# Fitting an antibody Fv to a DUF5082 domain-containing protein

This site posed a mixed chemical problem. Its helices exposed aliphatic and aromatic side chains beside glutamates and histidines, with a partly polar loop nearby. A binder had to cover the greasy patches without burying polar groups unpartnered. All structures and binding effects here came from computational prediction, not measurement.

Target: MLSKYYPEIMKIQLREFKRLSKAHEKAIERLMKMNEPDNMQSHTTQRYWQTHNKIEQCEKEMRTIIEELNELEKRFHWLDNLHQERFHFLTKDEELFKKITGLMDIYK

Starting Fv: VH: QVQLQQPGAELVKPGASVKLSCKASGYFFTYYSMHWVKQRPGRGLEWIGRIEAGDGDTAYNEKFKSKATLQVDKPSSTAYMQLSSLTSEDSAVYYCARSFRGPNSPIDYWGQGTTLTVSS VL: QAVVTQESALTTSPGETVTLTCRSSTGAITENSALNWVQEKPDHLFTGLIGGVSYRFPGVPARFSGSLIGDKAALTITGGQTEDEAIYFCALTHNSRAVFGGGTKLTVL

Predicted complex (target, then binder):
């Protein structure tokens, strides 16, 4: 893998992960509302399982990205290379950085 | 691929305790609940209880409240059920089974079960 | 206190259609019920089949379908196969609790 393309590949994957993370959070919130005791539509077959399927799809795609990020870390040590600039690279999205690095640790 | 990995068998003595494990993989553990189910021949499936992996909140079948204790370990994505004061009535297959979090979420994936034998 | 009732046993033949039912003592099963169908094969192998009334889980053969018949849930196997010989449970989830039916033993001869 050409190291000069390393930041570009990372930006694409981080952008896609952010999109999926937002979609995932929205689907989680939607499903939790369906499970609330006073919700008249709590368990309709189509609505519930469509949302459940969306959650699983997001998790599958997000896990794929995390596994790719772990592979890139093994080969290029991109986290180590960003050590001094960690807050600069992800400062406006520290929550996303913590989520990604936490998941990278889990799916190592 | 969602997987729930359980040991195949456990052999224990009467009066002892055992801690059965369920290692989850292939999904984001803390957004889900883990159910535990007992199966004995001719007696069908008995629901033991549920634990929310995210916050540790539990619900138990009253029949099992003094017998079973449910726990999770988030870093290892592992759910546990401890059974205490074992008797021959506790010999059974025990399954873990996943649901999405929340009180009305149906079970979607099952472990392969652990056969527990309580024998002197 | 809920009781979930299923046929104890049914027999079918390869290629035939068979329908299993599931009834709740607490009221009619509807599209809003947190229902699911699960298959147990002889080695304690549990596989989810249907979520809610009719949602077939990914990877489940198309011969399995779910529906409502009156106030009961139904699992239909269209063109059954010898490998469909199993025990079929329905489960209802409510108020953080799951309740299982007694299971239907399906024999395929």
């Amino acid at each position: 893998m050409l190291s000069k393309y390393y930041p570009e590949i990372m930006k694409i994957q981080l952008r896609e992960f952010k999109r999926l993370s937002k979609a995932h959070e929205k689907a989680i919130e939607r499903l939790m509302k369906m499970n609330e005791p006073d919700n008249m539509q709590s368990h309709t077959t189509q609505r519930y399982w469509q949302t459940h399927n969306k959650i699983e799809q997001c998790e599958k795609e997000m896990r794929t990205i995390i596994e790719e990020l772990n592979e890139l870390e093994k080969r290029f040590h991109w986290l180590d290379n960003l050590h001094q600039e960690r807050f600069h690279f992800l400062t406006k999205d520290e929550e996303l950085f913590k989520k990604i690095t936490g998941l990278m640790d889990i799916y190592k | 691929q969602v997987q729930l990995q359980q040991p195949g068998a456990e052999l224990v003595k009467p009066g002892a305790s055992v801690k059965l494990s369920c290692k989850a993989s292939g999904y984001f553990f803390t957004y889900y609940s883990m159910h535990w189910v007992k199966q004995r021949p001719g007696r069908g499936l008995e629901w033991i209880g549920r634990i929310e992996a995210g916050d540790g909140d539990t619900a138990y079948n009253e029949k099992f409240k003094s017998k079973a204790t449910l726990q999770v370990d988030k870093p290892s994505s592992t759910a546990y059920m401890q059974l205490s004061s074992l008797t021959s009535e506790d010999s059974a297959v025990y399954y873990c089974a996943r649901s999405f979090r929340g009180p009305n979420s149906p079970i979607d994936y099952w472990g392969q079960g652990t056969t527990l034998t309580v024998s002197s | 206190q809920a009781v979930v009732t299923q046929e104890s046993a049914l027999t079918t033949s390869p290629g035939e259609t068979v329908t299993l039912t599931c009834r709740s003592s607490t009221g009619a099963i509807t599209e809003n019920s947190a229902l699911n169908w699960v298959q147990e094969k002889p080695d304690h192998l549990f596989t989810g089949l249907i979520g809610g009334v009719s949602y077939r889980f990914p990877g489940v053969p198309a011969r399995f379908s779910g529906s409502l018949i009156g106030d009961k849930a139904a699992l239909t196997i269209t063109g059954g196969q010898t490998e469909d010989e199993a025990i079929y449970f329905c489960a209802l989830t409510h108020n953080s609790r799951a309740v299982f039916g007694g299971g239907t033993k399906l024999t395929v001869l």

H: and L: mark the binder's heavy and light chains, each numbered sequentially. Residues without a prefix belong to the target, so H24 is a target histidine. Each design was built on and compared with the parent, the best design up to that point.

## 1. H:Y31R/H:P103K

H:Y31 in CDR-H1 lay against H24 and I28, while H:P103 in CDR-H3 only grazed N35. The design ranked far worse, and the model could not place it reliably. Losing aromatic packing or proline's loop constraint could have been responsible, as could the added positive charge.

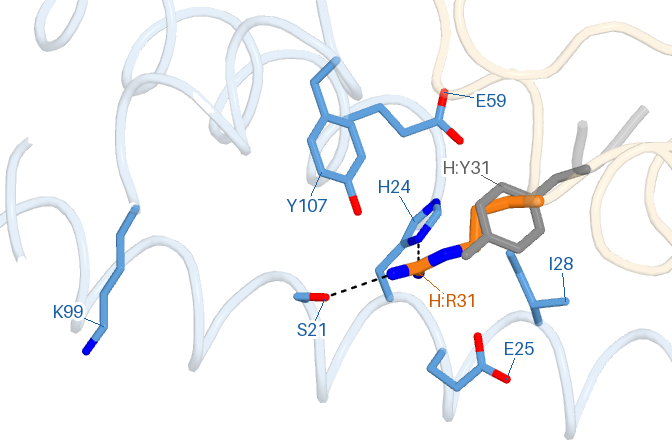
H:Y31R near H24, I28 and K99, with the old side chain gray, the new one orange and target residues blue. Only one of the repeated predictions is pictured each time, with dashes for its possible hydrogen bonds; the text counts only contacts that most of the models share.

## 2. H:F28W/H:R98S

H:F28 in CDR-H1 nestled among H24, E59, M62, L103 and Y107, and H:R98 in CDR-H3 formed a salt bridge with E56. A large predicted loss followed, with no dependable pose. Tryptophan may have been too bulky, and serine could not replace the charge pair, but the effects were not separated.

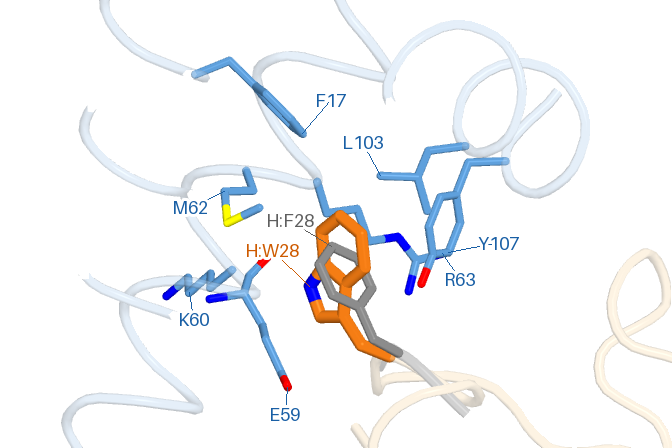
H:F28W beside E59, M62, L103 and Y107.

## 3. L:S54G

L:S54 in CDR-L2 just brushed Q46. The design ranked about level with the parent and was not kept. Glycine brushed T45 instead, and H:N104 gained a hydrogen bond to the N35 backbone. The serine side chain apparently contributed little.

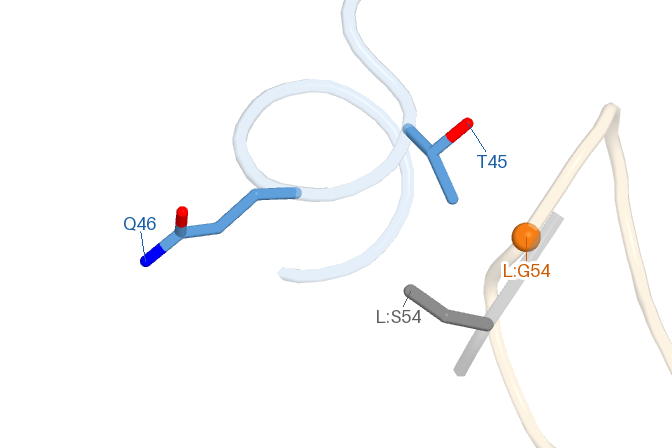
L:S54G near T45 and Q46.

## 4. L:G52N

L:G52, also in CDR-L2, made only glancing contact with T45 and W49. This design was predicted to bind more tightly and became the parent.

Asparagine packed against W49 and made a backbone hydrogen bond with T45. Elsewhere, L:N32 bonded to the backbones of M40 and H43, and H:N104 to that of N35, while H:D108 lost its bond to H52. A modest polar side chain probably filled unused space and helped the neighboring loops settle.

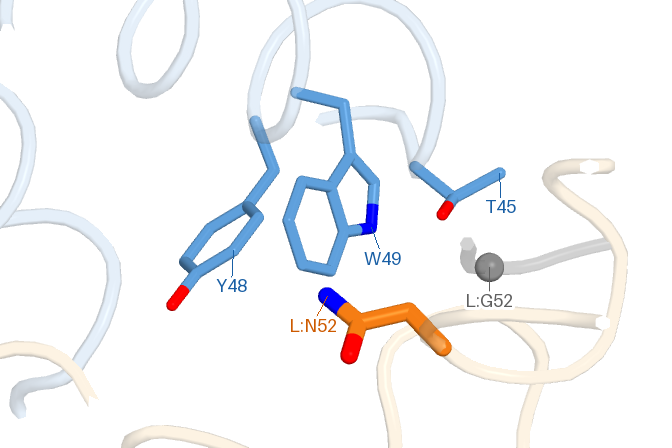
L:G52N beside T45, Y48 and W49.

## 5. H:S105H

H:S105 in CDR-H3 hydrogen-bonded to N35. Predicted affinity was essentially unchanged, so the parent stayed. Histidine lay against L31, N35 and Y48 and bonded to Y48. The extra packing may merely have repaid the cost of burying a larger polar group.

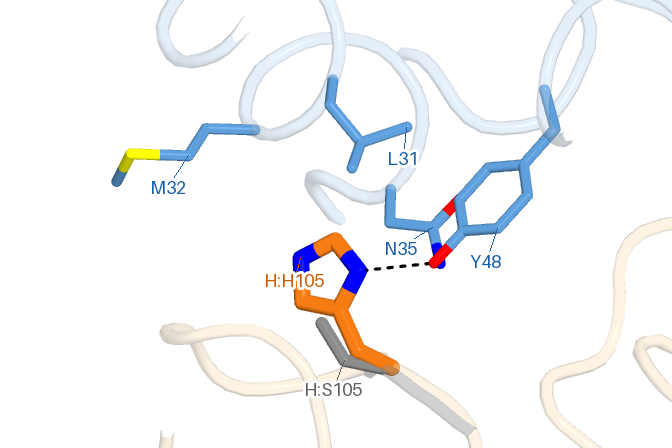
H:S105H among L31, N35 and Y48.

## 6. H:F28N

The H:F28 ring rested on E59, M62, L103 and Y107, with a backbone hydrogen bond to E59. Predicted binding fell steeply, and no trustworthy complex emerged. This lone edit suggested that the ring was an anchor, since a small amide cannot cover such a largely nonpolar patch.

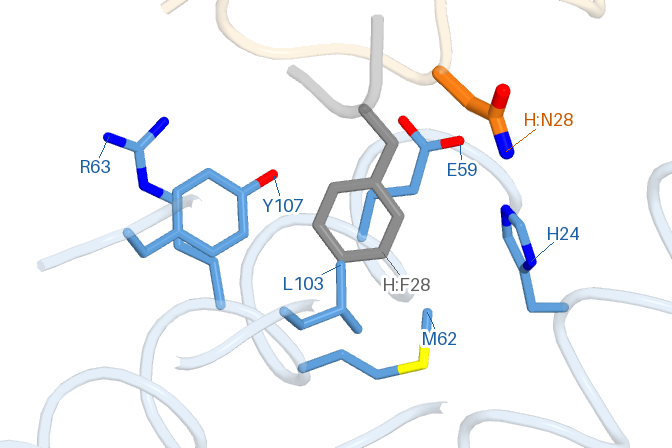
H:F28N facing E59, M62, L103 and Y107.

## 7. H:S105D/L:Y55M

H:S105 bonded to N35, while L:Y55 in CDR-L2 leaned on W49 and bonded to N53. The pair ranked far worse, leaving the pose uncertain. Aspartate may have put an unpaired charge near L31 and Y48, and methionine gave up the tyrosine hydroxyl. This design alone could not assign the blame.

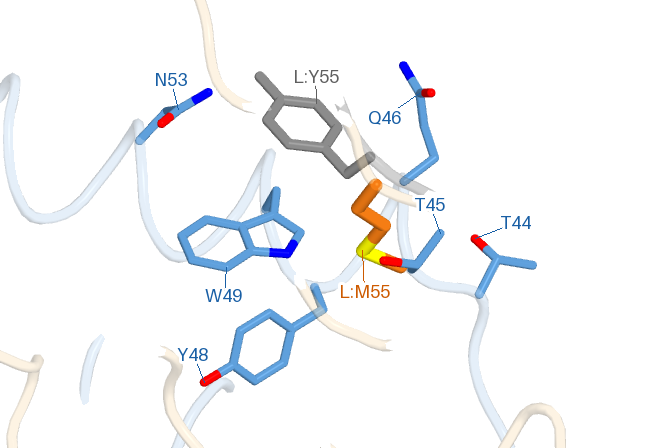
L:Y55M near T45, Y48, W49 and N53, with the variant laid onto the parent's pose.

## 8. L:Y55F/L:F57N

Both CDR-L2 rings touched W49, and L:Y55 also bonded to N53. The design was predicted to bind worse.

L:F55 shifted to T45 and Y48, while L:N57 still touched W49. The heavy chain gained contacts with K99, P37 and H52, but lost others, including the H:R98 salt bridge to E56 and H:P106 packing against Y48. Thinner coverage of W49 may have let the whole Fv shift.

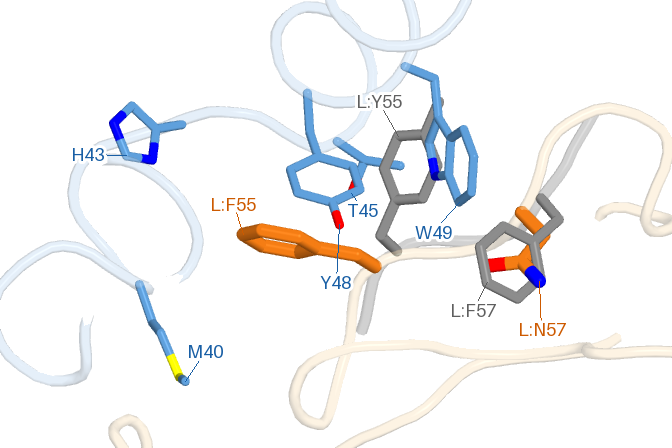
L:Y55F/L:F57N around T45, Y48 and W49, with the parent laid onto the new pose.

## 9. H:Y32M

H:Y32 in CDR-H1 lay against E59 and hydrogen-bonded to it. The result was a predicted loss. Methionine found no lasting contact with the target, and L:N32 lost its bond to the M40 backbone. The position likely needed a hydrogen-bond donor for the glutamate, which methionine lacks.

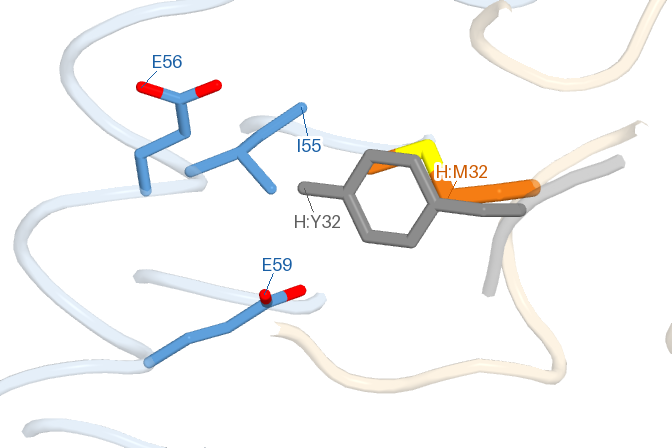
H:Y32M near I55, E56 and E59.

## 10. H:F100N/H:N104M

In CDR-H3, H:F100 covered I28, L31 and I55, while H:N104 touched M40 and bonded to the N35 backbone. Predicted affinity rose, and both edits were carried forward.

H:N100 kept contact with L31 and bonded to Y48 and H52, while H:M104 lay along N35 and M40. H:Y31 gained a bond to K99, and L:Y55 lost its bond to N53. The amide plausibly suited the polar ring groups, and methionine the nonpolar M40, but neither edit was tested alone.

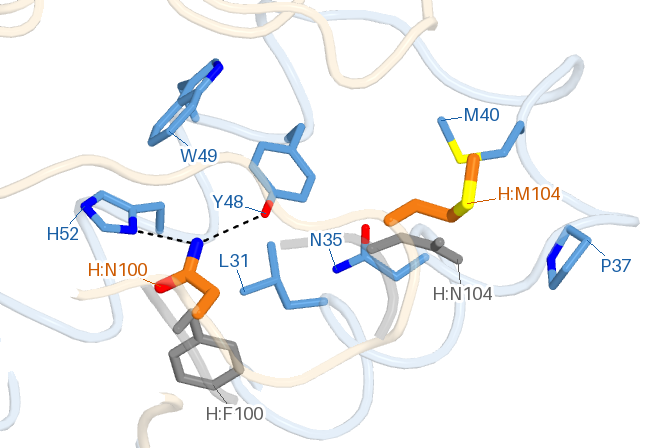
H:F100N/H:N104M among L31, N35, M40, Y48 and H52.

## 11. H:M104K/L:Y55D

H:M104 rested against N35 and M40, and L:Y55 against T45 and W49. The design ranked far below the parent and could not be docked with any certainty. Both edits put charges into packing positions, where shedding water would probably be costly.

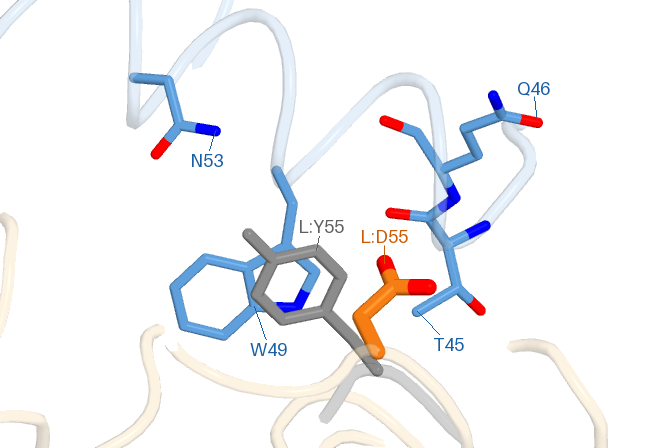
L:Y55D near T45, W49 and N53.

## 12. H:P106L/L:Y55R

H:P106 in CDR-H3 sat against Y48 and W49, and L:Y55 against T45 and W49. The predicted loss was large, and the binding mode was unresolved. Leucine may have disturbed the loop's shape, or arginine may have been a poor fit beside W49.

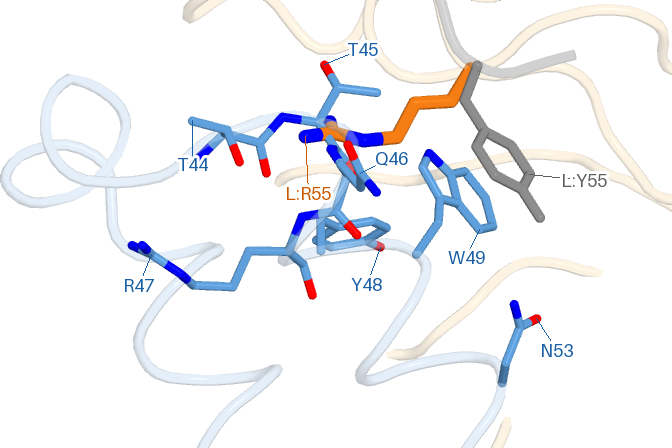
L:Y55R near T45, Y48 and W49, with the variant laid onto the parent's pose.

## 13. H:Y32R/L:Y55M

H:Y32 was still bonded to and lying against E59, while L:Y55 touched T45 and W49. The design was predicted to bind far more tightly and became the parent.

H:R32 formed salt bridges with E56 and E59, and L:M55 spread over T45, Y48 and W49. H:D108 regained its bond to H52, although the bonds from H:N100 to Y48 and H:S105 to N35 disappeared. Arginine plausibly improved on tyrosine by adding charge to hydrogen bonding, while flexible methionine could follow the aromatic surface. Neither edit was isolated. L:Y55M had also appeared in design 7, so that loss likely reflected H:S105D or the different parent.

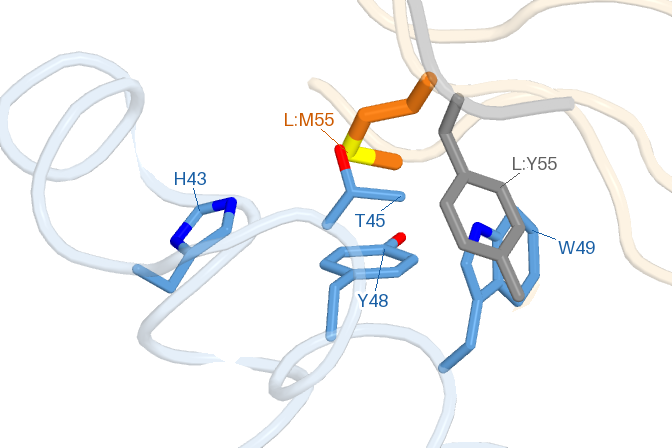
L:Y55M against T45, Y48 and W49, with the previous parent laid onto the new pose.

## 14. H:F28Y/H:R101K

H:F28 occupied its patch of E59, M62, L103 and Y107. H:R101 in CDR-H3 lay against M32 and made a backbone hydrogen bond with N35. Predicted affinity dropped sharply.

Both replacements kept those contacts, and H:Y28 added a bond to the R63 backbone. However, H:Y27 lost its bond to Y107, H:R32 its bridge to E56, and H:P103 its contact with P37. The hydroxyl might have nudged CDR-H1, but the local contacts did not explain so large a loss.

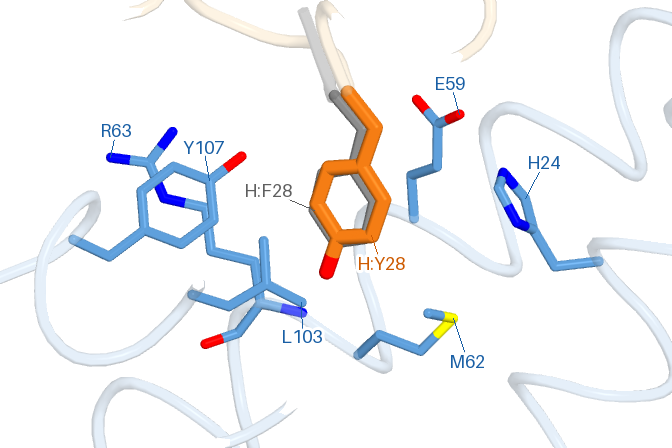
H:F28Y among E59, M62, R63, L103 and Y107.

## 15. H:G102N/L:N32S

H:G102 in CDR-H3 skimmed M32 and N35, and L:N32 in CDR-L1 skimmed M40 and Q41. This pair ranked much worse.

H:N102 touched L31 and bonded to N35 and the backbones of L31 and M34, whereas L:S32 had no persistent contact. H:R101 lost its bond to N35, and H:P103 came away from E36 and P37. The new bonds may have come at the price of a loop shape that glycine allowed.

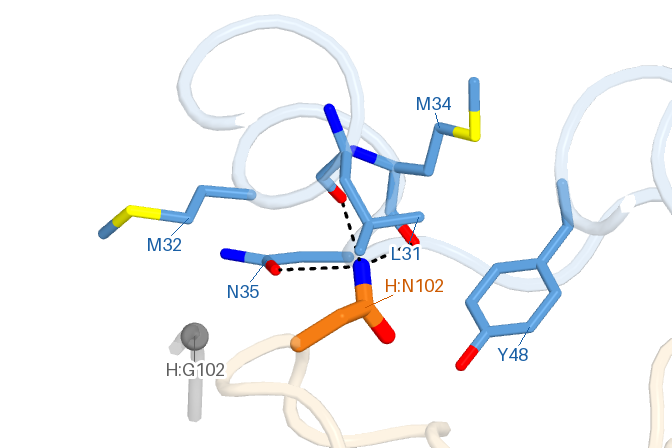
H:G102N beside L31, M34 and N35.

## 16. H:G102L/H:S105T

H:G102 lay lightly against M32 and N35, and H:S105 packed against N35. The design was predicted to bind far more weakly, with no credible pose. Since the bulkier histidine had been tolerated at H:105 in an earlier parent, crowding or strain at H:102 seemed the likelier cause, though threonine's branching could also have mattered.

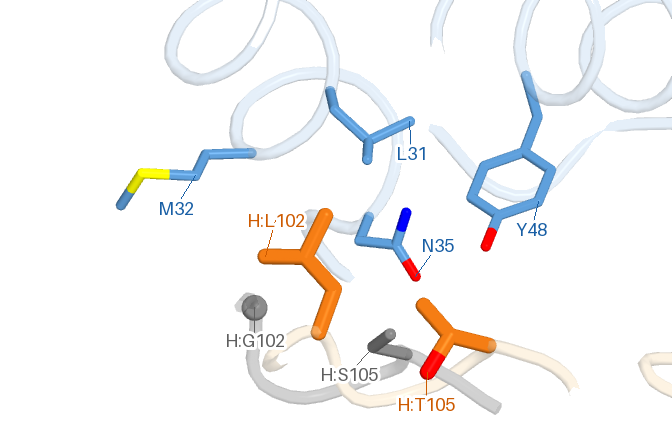
H:G102L/H:S105T near L31, M32, N35 and Y48.

## 17. H:D108R/L:S33R

H:D108 in CDR-H3 hydrogen-bonded to H52, while L:S33 in CDR-L1 scarcely reached M40. These edits brought a large predicted loss.

H:R108 only brushed W49 and H52, and L:R33 lay against Q41. Both H:R32 and H:R98 lost their bridges to E56. Reversing the charge at H:108 may have repelled those arginines, so more positive charge did not automatically suit the acidic patch.

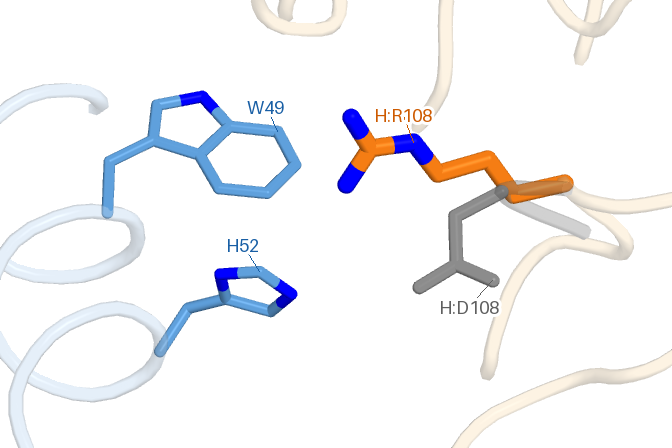
H:D108R near W49 and H52.

## 18. H:R98L/L:P58M

H:R98 paired with E56, and L:P58 in CDR-L2 touched W49. Predicted binding was far worse.

L:M58 still touched W49, but H:L98 made no stable contact. H:F28 and H:R32 also lost their backbone bond and salt bridge, respectively, to E59. Removing the arginine probably loosened this polar network, although replacing the proline may have contributed.

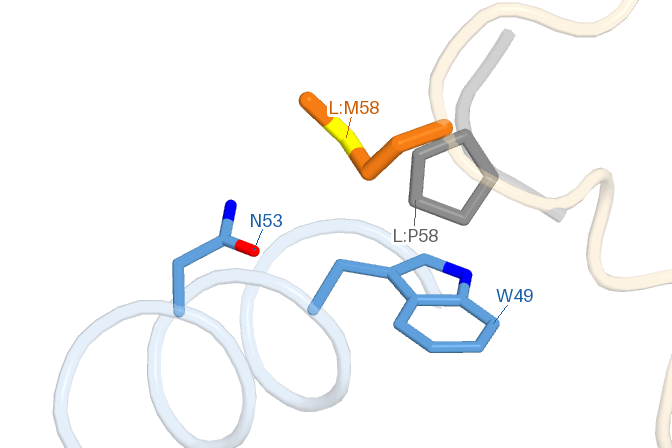
L:P58M near W49 and N53.

## What this target wants from a binder

Design 13 was the best overall, carrying H:Y32R/H:F100N/H:N104M/L:G52N/L:Y55M. It ranked far better than the starting Fv, with a confidently predicted interface.

Final Fv: VH: QVQLQQPGAELVKPGASVKLSCKASGYFFTYRSMHWVKQRPGRGLEWIGRIEAGDGDTAYNEKFKSKATLQVDKPSSTAYMQLSSLTSEDSAVYYCARSNRGPMSPIDYWGQGTTLTVSS VL: QAVVTQESALTTSPGETVTLTCRSSTGAITENSALNWVQEKPDHLFTGLIGNVSMRFPGVPARFSGSLIGDKAALTITGGQTEDEAIYFCALTHNSRAVFGGGTKLTVL

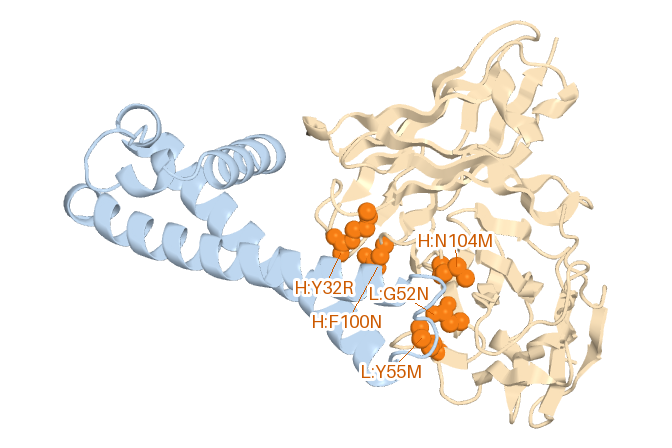
The final complex, with the target pale blue, the binder pale orange and side chains changed from the start shown as orange spheres.

The predictions favored phenylalanine at H:28, against M62, L103 and Y107. Asparagine there was a large predicted loss by itself, and designs carrying tryptophan or tyrosine also fell far behind. Next door, the E56/E59 patch was best served by arginines at H:32 and H:98, with aspartate retained at H:108 for H52 and tyrosine at H:31 for H24, I28 and K99.

Around W49, the predictions favored uncharged packing from L:M55, L:F57 and L:P58. Asparagine at L:52 was the only edit to give a predicted gain alone, though in the final model it lay against M40. In CDR-H3, the favored combination was a small amide at H:100, glycine at H:102, proline at H:103 and methionine at H:104, fitted along the target from L31 to M40.

The predictions argued against charges at H:104, H:105 or L:55, side chains at H:102, and removal of the partners of E56 and E59. Most of that evidence came from paired edits, so it is tentative for any one position. New local contacts were a poor guide when established ones were lost elsewhere.